# Fitting a minibinder to a GrpB domain

How can a small protein cover a greasy patch while also satisfying the charges and backbone groups around it? That was the problem posed by this site on the GrpB domain, a predicted nucleotidyltransferase of the UPF0157 family from Bacillaceae. Every structure and binding verdict here came from computation, with no experiment behind it.

The target sequence: MLGLNKGEVKLVPHNPEWTELFQQEKQLLNSLIGDVAVAIEHIGSTAIKGIKAKPIIDMMVGLKQLDNARDLDMRRMSEGAYYRLQRQTVEGKVIFAKFPELDSGRSTKSHYLHVVEYEGYWWKAHLKFRDRLNDNPNLAKEYEALKIKNAEKYKDDAFTYIEAKEWFVNMVIQ

The starting binder, 64 residues long: GITAKEIVEEFDVKSTIEDLLGKKKAEEFFKLYEKFEKDEETDEDDKRMFELIAEHHKKAIEAR

Folding the sequences together gives this model.
């Protein structure tokens, strides 16, 4: 099951069904933006075997040019229940979140979409992180332990939780 | 759950609100949005905004 309740920082055991849920969403995304998307990848902790993760699927869409990310049709994205994060501060990336059940009064997020330049910095960085952790189970467990510690320490501060693991991510992708 | 204020402040609903809900409801949306920006909203304002967001969502997925 996907999604987190409001303000929740909850790590759950790896669910092998996450790969299938990614593939289903990839098919939907191809119907919405396949004319501009070069490739769509499963990234983040739900794409790393054997470790706990938040039950929210991170997906990455590679576009030929970053300007295409700014020109994505917001009407078409909303047809997939995707809404753009307005206060985006990361250069070279546009983020959407999927709210699959807003019309029934449920505001849980099930997917994050990271829109980046195909084979650009973020494309390579996200794939390198995923692939290195999948190739090194001990390193993946170190990452898991860091996330568990940070989730306990910053359970009411999702922003600091994200920042507190950036050093590890940077070490892996250098 | 997450409030309507949190949704519209973090995520872009406003760019498609008139296209999907029409001019009258878009004007209502932007009046509520202005209250949110000033932190002057009531609980009833938040409830009404959520109804507009839910309708926006419904019309968007129906258009697909």

In the starting model, a binder loop containing Phe11 and Asp12 lay along target residues Tyr83 to Gln86. The binder's second helix met target Arg75, while its fourth reached from the loop around target Leu102 to the helix bearing Ser78 and Glu79. Each mutant was made from the best design up to that point, which we will call the parent.

## 1. Gly1 to Trp and Lys14 to Gly

The first mutant combined Gly1 to Trp with Lys14 to Gly, and it scored far below the parent. Gly1 had only grazed target Lys6, whereas Lys14, in the binder's loop, had hydrogen-bonded to target Gln86. The mutant could not be placed reliably. A lost bond, a floppier loop or the bulky new terminus could each have contributed.

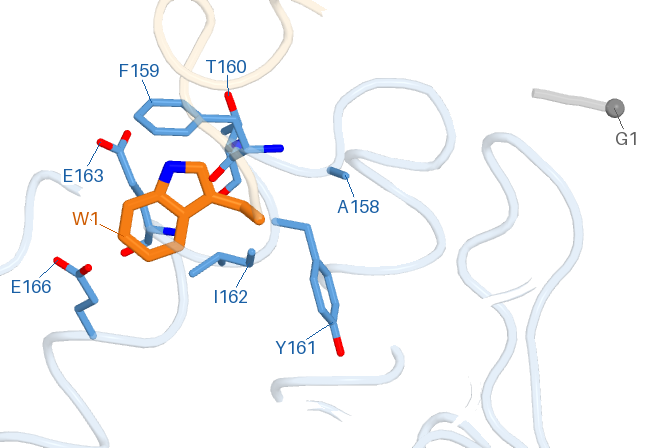
Gly1 to Trp, overlaid on the parent's pose, with the old side chain in gray, the new one in orange and target residues, including Phe159, Tyr161 and Ile162, in blue. Here and below, any dashes link polar atoms that lie close in one sampled model; only those that persist from model to model count as bonds in the text.

## 2. Asp12 to Val

Changing Asp12 to Val was predicted to impair binding severely. This loop aspartate had held target Arg84 in two ways, through a hydrogen bond between backbones and through a salt bridge. Valine has no charge to offer, which probably mattered, although there was no dependable model to inspect.

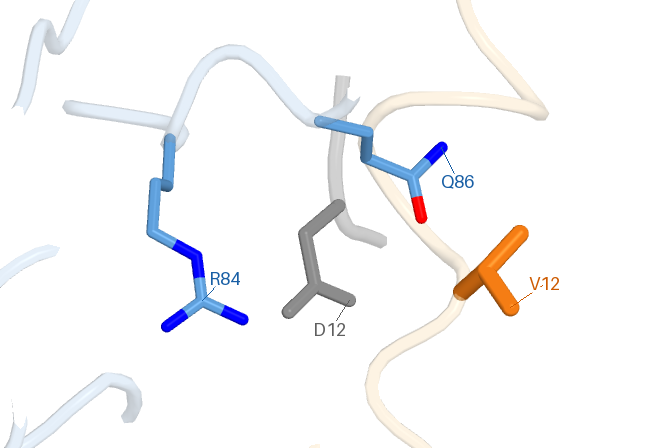
Asp12 to Val, superimposed on the parent's pose beside target Arg84 and Gln86.

## 3. Leu20 to Phe

With Leu20 to Phe, predicted binding was improved. The leucine, in the second helix, had rested against target Arg75; phenylalanine kept that contact and reached Ser78 as well. Elsewhere, binder Asp12 gained packing against target Arg84, and binder Asp19 against target Arg75. The broad ring seems to have covered the target helix more fully, and this mutant became the parent.

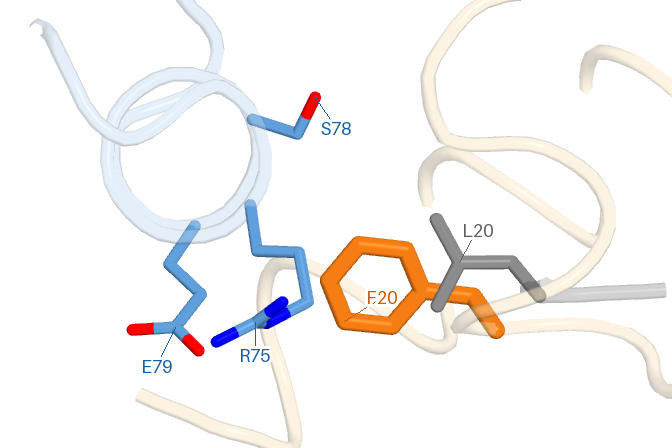
Leu20 to Phe, with target Arg75, Ser78 and Glu79.

## 4. Ile2 to His

The modelled interaction got much weaker on changing Ile2 to His. Near the binder's amino terminus, isoleucine had leaned on target Lys6 and Ser107. No trustworthy pose emerged for the mutant, but a flat, polar ring may have been a poor substitute for that branched hydrocarbon.

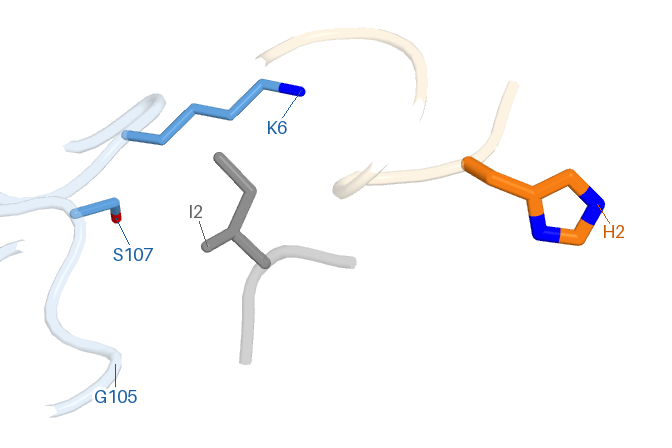
Ile2 to His, laid over the parent's pose near target Lys6, Gly105 and Ser107.

## 5. Asp12 to Asn and Ala54 to Ile

A mutant carrying Asp12 to Asn and Ala54 to Ile was expected to be a far weaker binder. Asparagine kept roughly the shape of Asp12 but removed the charge that had paired with target Arg84. Ala54, in the fourth helix, had only brushed target Asp103. The lost charge was a natural suspect, but with two replacements and an uncertain pose, the blame could not be assigned.

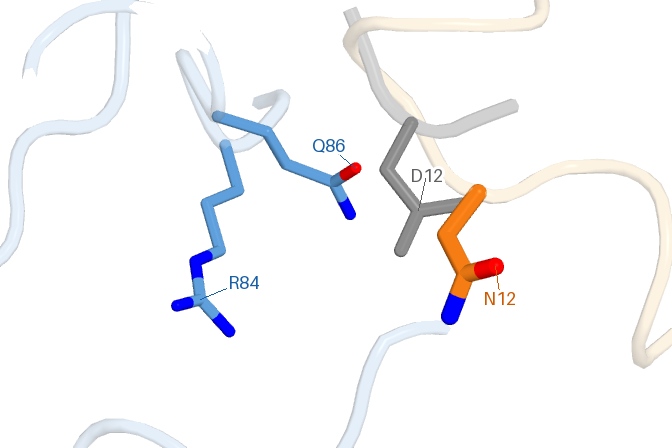
Asp12 to Asn, with target Arg84 and Gln86.

## 6. Ala60 to Lys

After the replacement of Ala60 by Lys, predicted binding was sharply reduced. The alanine's methyl group had sat against target Ser78 from the fourth helix. A long, charged side chain may not have fitted there, though the mutant's placement was too doubtful to show a clash.

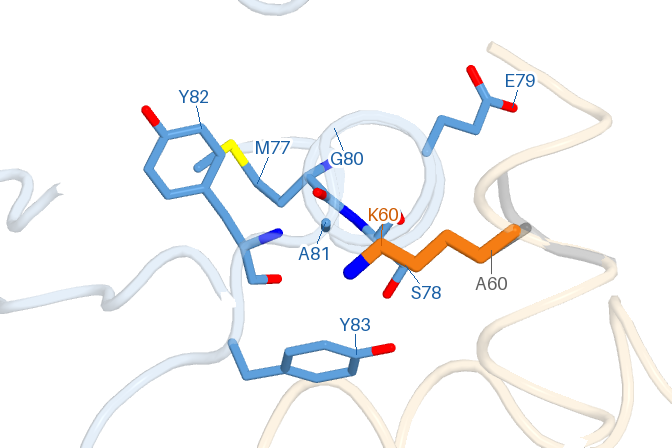
Ala60 to Lys, overlaid on the parent's pose by target Ser78, Glu79, Ala81 and Tyr83.

## 7. Asp12 to Leu and Lys14 to Gln

Together, Asp12 to Leu and Lys14 to Gln scored far below the parent. These loop positions had supplied the salt bridge to target Arg84 and a hydrogen bond to target Gln86, respectively. Leucine could not make the first, and without a credible pose we could not tell whether glutamine kept the second.

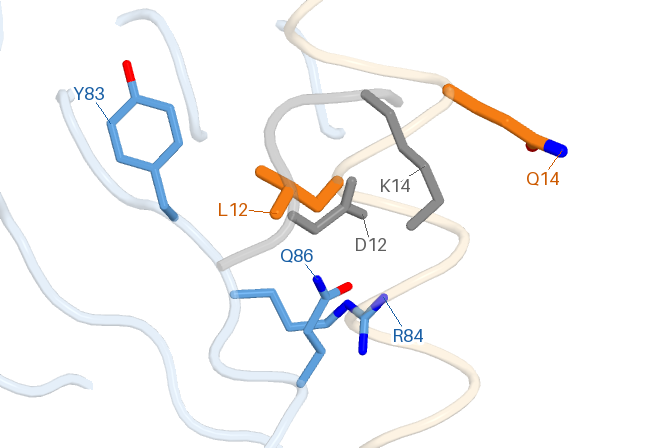
Asp12 to Leu and Lys14 to Gln, placed on the parent's pose with target Tyr83, Arg84 and Gln86.

## 8. Arg64 to Tyr

Arg64 to Tyr made the modelled interaction much weaker. The binder's terminal arginine had packed against target Leu28 and Glu79. Its flexible stem and positive tip plausibly suited that mix of hydrocarbon and acid better than a rigid, neutral ring. The tyrosine's own contacts remained unresolved.

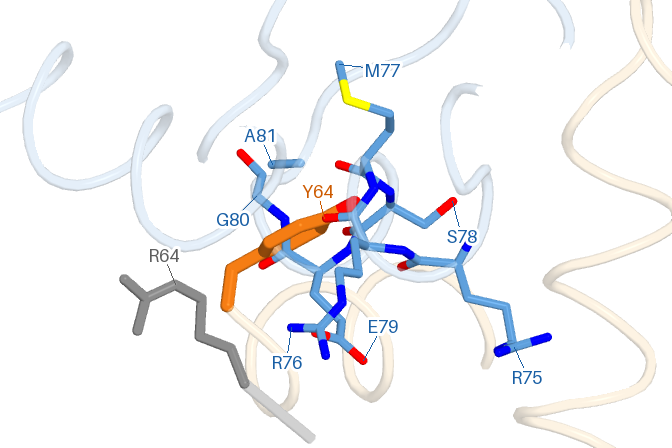
Arg64 to Tyr, superimposed on the parent's pose along target residues Arg75 to Ala81.

## 9. Asp12 to Ser

On its own, Asp12 to Ser was predicted to impair binding greatly, and no reliable complex was found. Serine is small and can hydrogen-bond, but it could not reproduce the aspartate's salt bridge to target Arg84. Polarity alone was apparently not enough at this position.

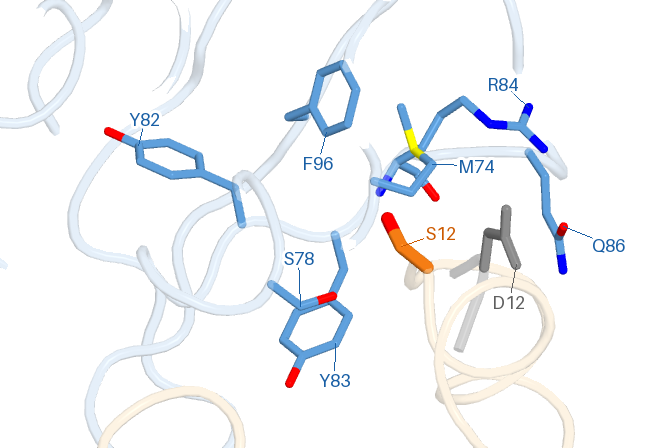
Asp12 to Ser, laid over the parent's pose among target residues including Tyr83, Arg84 and Gln86.

## 10. Glu6 to Ala

The Glu6 to Ala mutant was expected to be a much weaker binder. From the first helix, Glu6 had formed a salt bridge with target Lys6. Trimming it to a methyl group presumably released that tether, although the model gave no firm position for the binder afterwards.

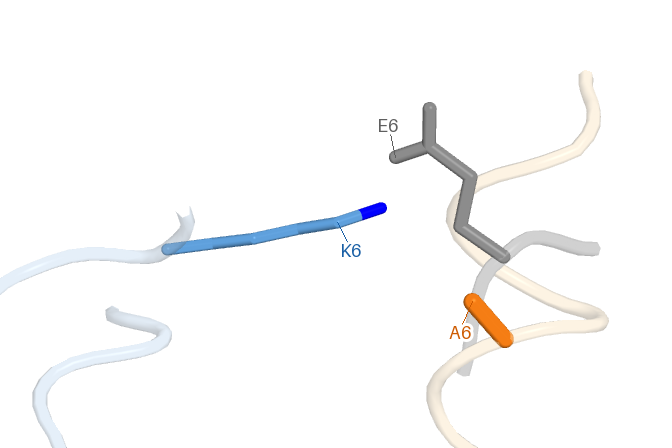
Glu6 to Ala, overlaid on the parent's pose opposite target Lys6.

## 11. Thr16 to Ala and Ala63 to Gln

Predicted binding was greatly reduced by Thr16 to Ala with Ala63 to Gln. In the parent's loop, Thr16 had touched target Met74 and Arg75 and hydrogen-bonded to Ser78. Ala63, late in the fourth helix, had scarcely reached target Glu79. Losing the threonine's hydroxyl and packing was a plausible cost, but no convincing pose resulted, and the glutamine could not be cleared.

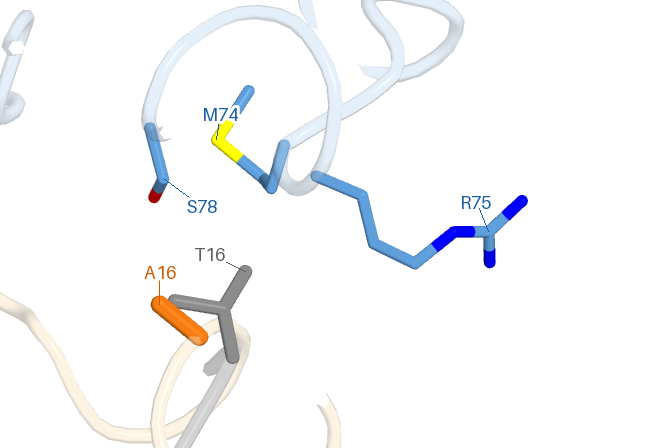
Thr16 to Ala, placed on the parent's pose with target Met74, Arg75 and Ser78.

## 12. Ala60 to Thr

Ala60 to Thr scored far below the parent and left the binder's position uncertain. Threonine is much smaller than the lysine tried earlier, and uncharged, yet it too was a poor stand-in for the methyl group against target Ser78. The simplest reading of both results was a shortage of room.

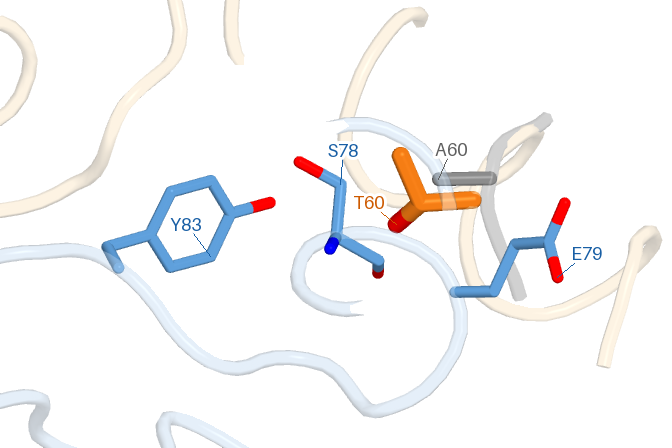
Ala60 to Thr, superimposed on the parent's pose near target Ser78, Glu79 and Tyr83.

## 13. Asp12 to Glu and Ile53 to Thr

When Asp12 to Glu was paired with Ile53 to Thr, the modelled interaction got far weaker. Glutamate retained the charge that had met target Arg84, but on a longer arm. Threonine removed some of the hydrocarbon with which Ile53, in the fourth helix, had contacted target Leu102. Altered reach or lost packing could explain the result, and there was no usable pose to separate them.

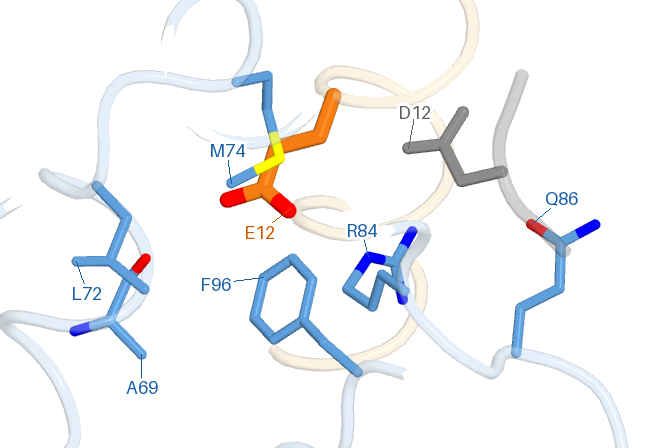
Asp12 to Glu, laid over the parent's pose with target Met74, Arg84, Gln86 and Phe96.

## 14. Phe20 to Ser

Phe20 to Ser was predicted to impair binding heavily. The ring had covered target Arg75 and Ser78, while the serine mutant had no well-defined placement. Phenylalanine thus ranked above leucine, and serine fared badly, suggesting that this position benefited from a large nonpolar surface.

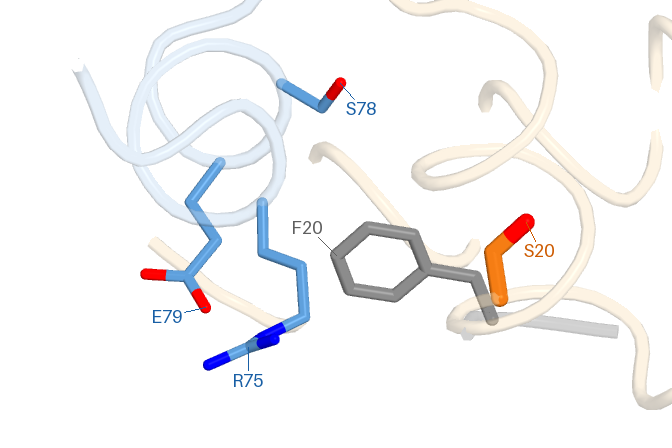
Phe20 to Ser, overlaid on the parent's pose beside target Arg75, Ser78 and Glu79.

## 15. Ile7 to Phe and Glu9 to Gln

The mutant with Ile7 to Phe and Glu9 to Gln scored far above the parent. Both positions lay in the first helix. Ile7 had hardly met target Leu102, whereas Phe7 nestled against Tyr83, Phe99 and Leu102. Gln9 kept the backbone hydrogen bond to target Gln86 but gave up the glutamate's salt bridge to target Arg87.

Fuller coverage of the hydrophobic patch was an attractive explanation, but neither replacement was tested alone, so the credit belonged to the pair. Both joined Phe20 in the new parent.

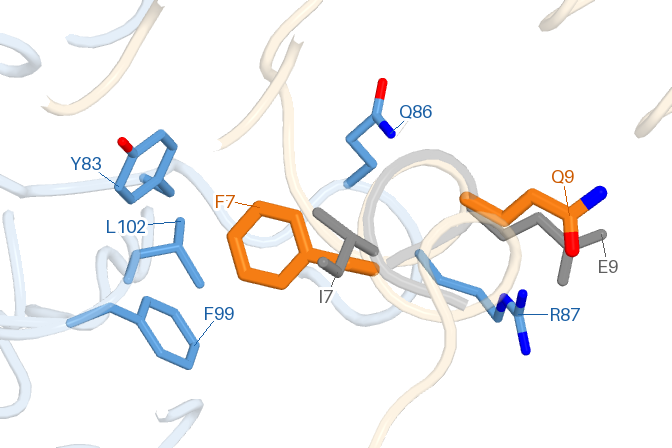
Ile7 to Phe and Glu9 to Gln, with target Tyr83, Gln86, Arg87, Phe99 and Leu102.

## 16. Ala54 to Arg

With Ala54 to Arg, predicted binding was essentially unchanged. Alanine had contacted target Asp103, and arginine extended this to Leu102, with no salt bridge appearing. Meanwhile, binder Ile53 lost its contact with target Leu102, and binder Arg64 was no longer near the like charge of target Lys98. These gains and losses may have cancelled, and the parent was retained.

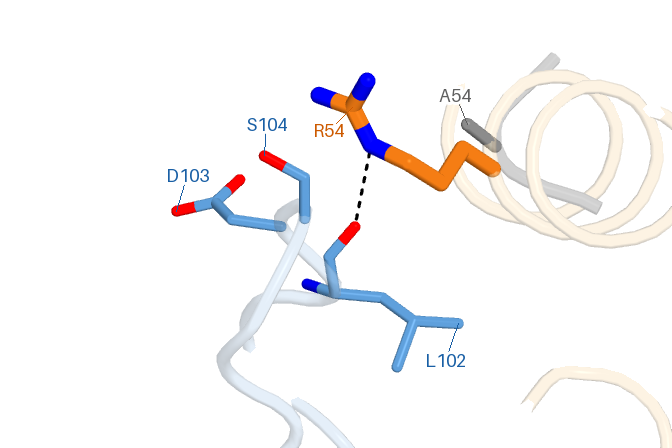
Ala54 to Arg, with target Leu102, Asp103 and Ser104.

## What the target asked of a binder

The best design overall carried Ile7 to Phe, Glu9 to Gln and Leu20 to Phe. It scored far above the start, and its interface was predicted with confidence.

Its sequence: GITAKEFVQEFDVKSTIEDFLGKKKAEEFFKLYEKFEKDEETDEDDKRMFELIAEHHKKAIEAR

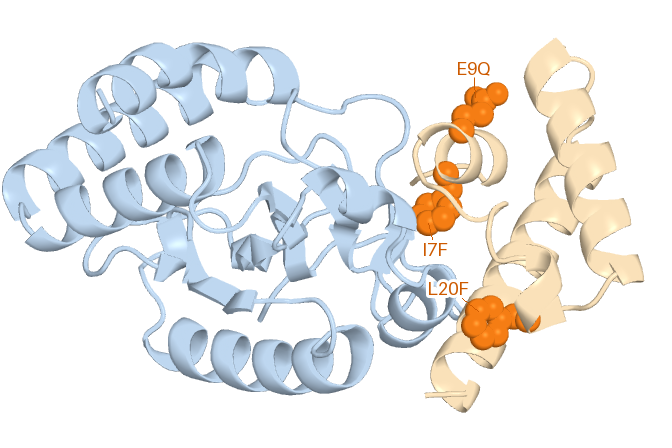
The whole final complex, with the target in pale blue, the binder in pale orange and the side chains of binder Phe7, Gln9 and Phe20 as orange spheres.

The predictions favored aromatic packing beside a closely matched polar segment. Binder Phe7, introduced together with Gln9, joined Phe11 over target Tyr83 and Phe99, while binder Phe20 covered target Arg75, Ser78 and Glu79. The backbone of binder residues 8 to 12 hydrogen-bonded to target Gln86 and Arg84, and position 12 appeared to need aspartate's short, negative side chain. Binder Phe11 and His57 were well embedded in the interface but were never varied.

Around that core, the models preferred a small alanine at binder position 60, isoleucine at 2, arginine at 64 and glutamate at 6, although Glu10 had taken over the salt bridge to target Lys6 in the final complex. Position 54 accepted arginine without benefit. Because the large losses came without reliable structures, their causes remained inferences. Within that limit, the predictions favored keeping the aromatic rings, and they argued against neutralizing Asp12 or Glu6, enlarging Ala60, or putting a small polar residue at position 20.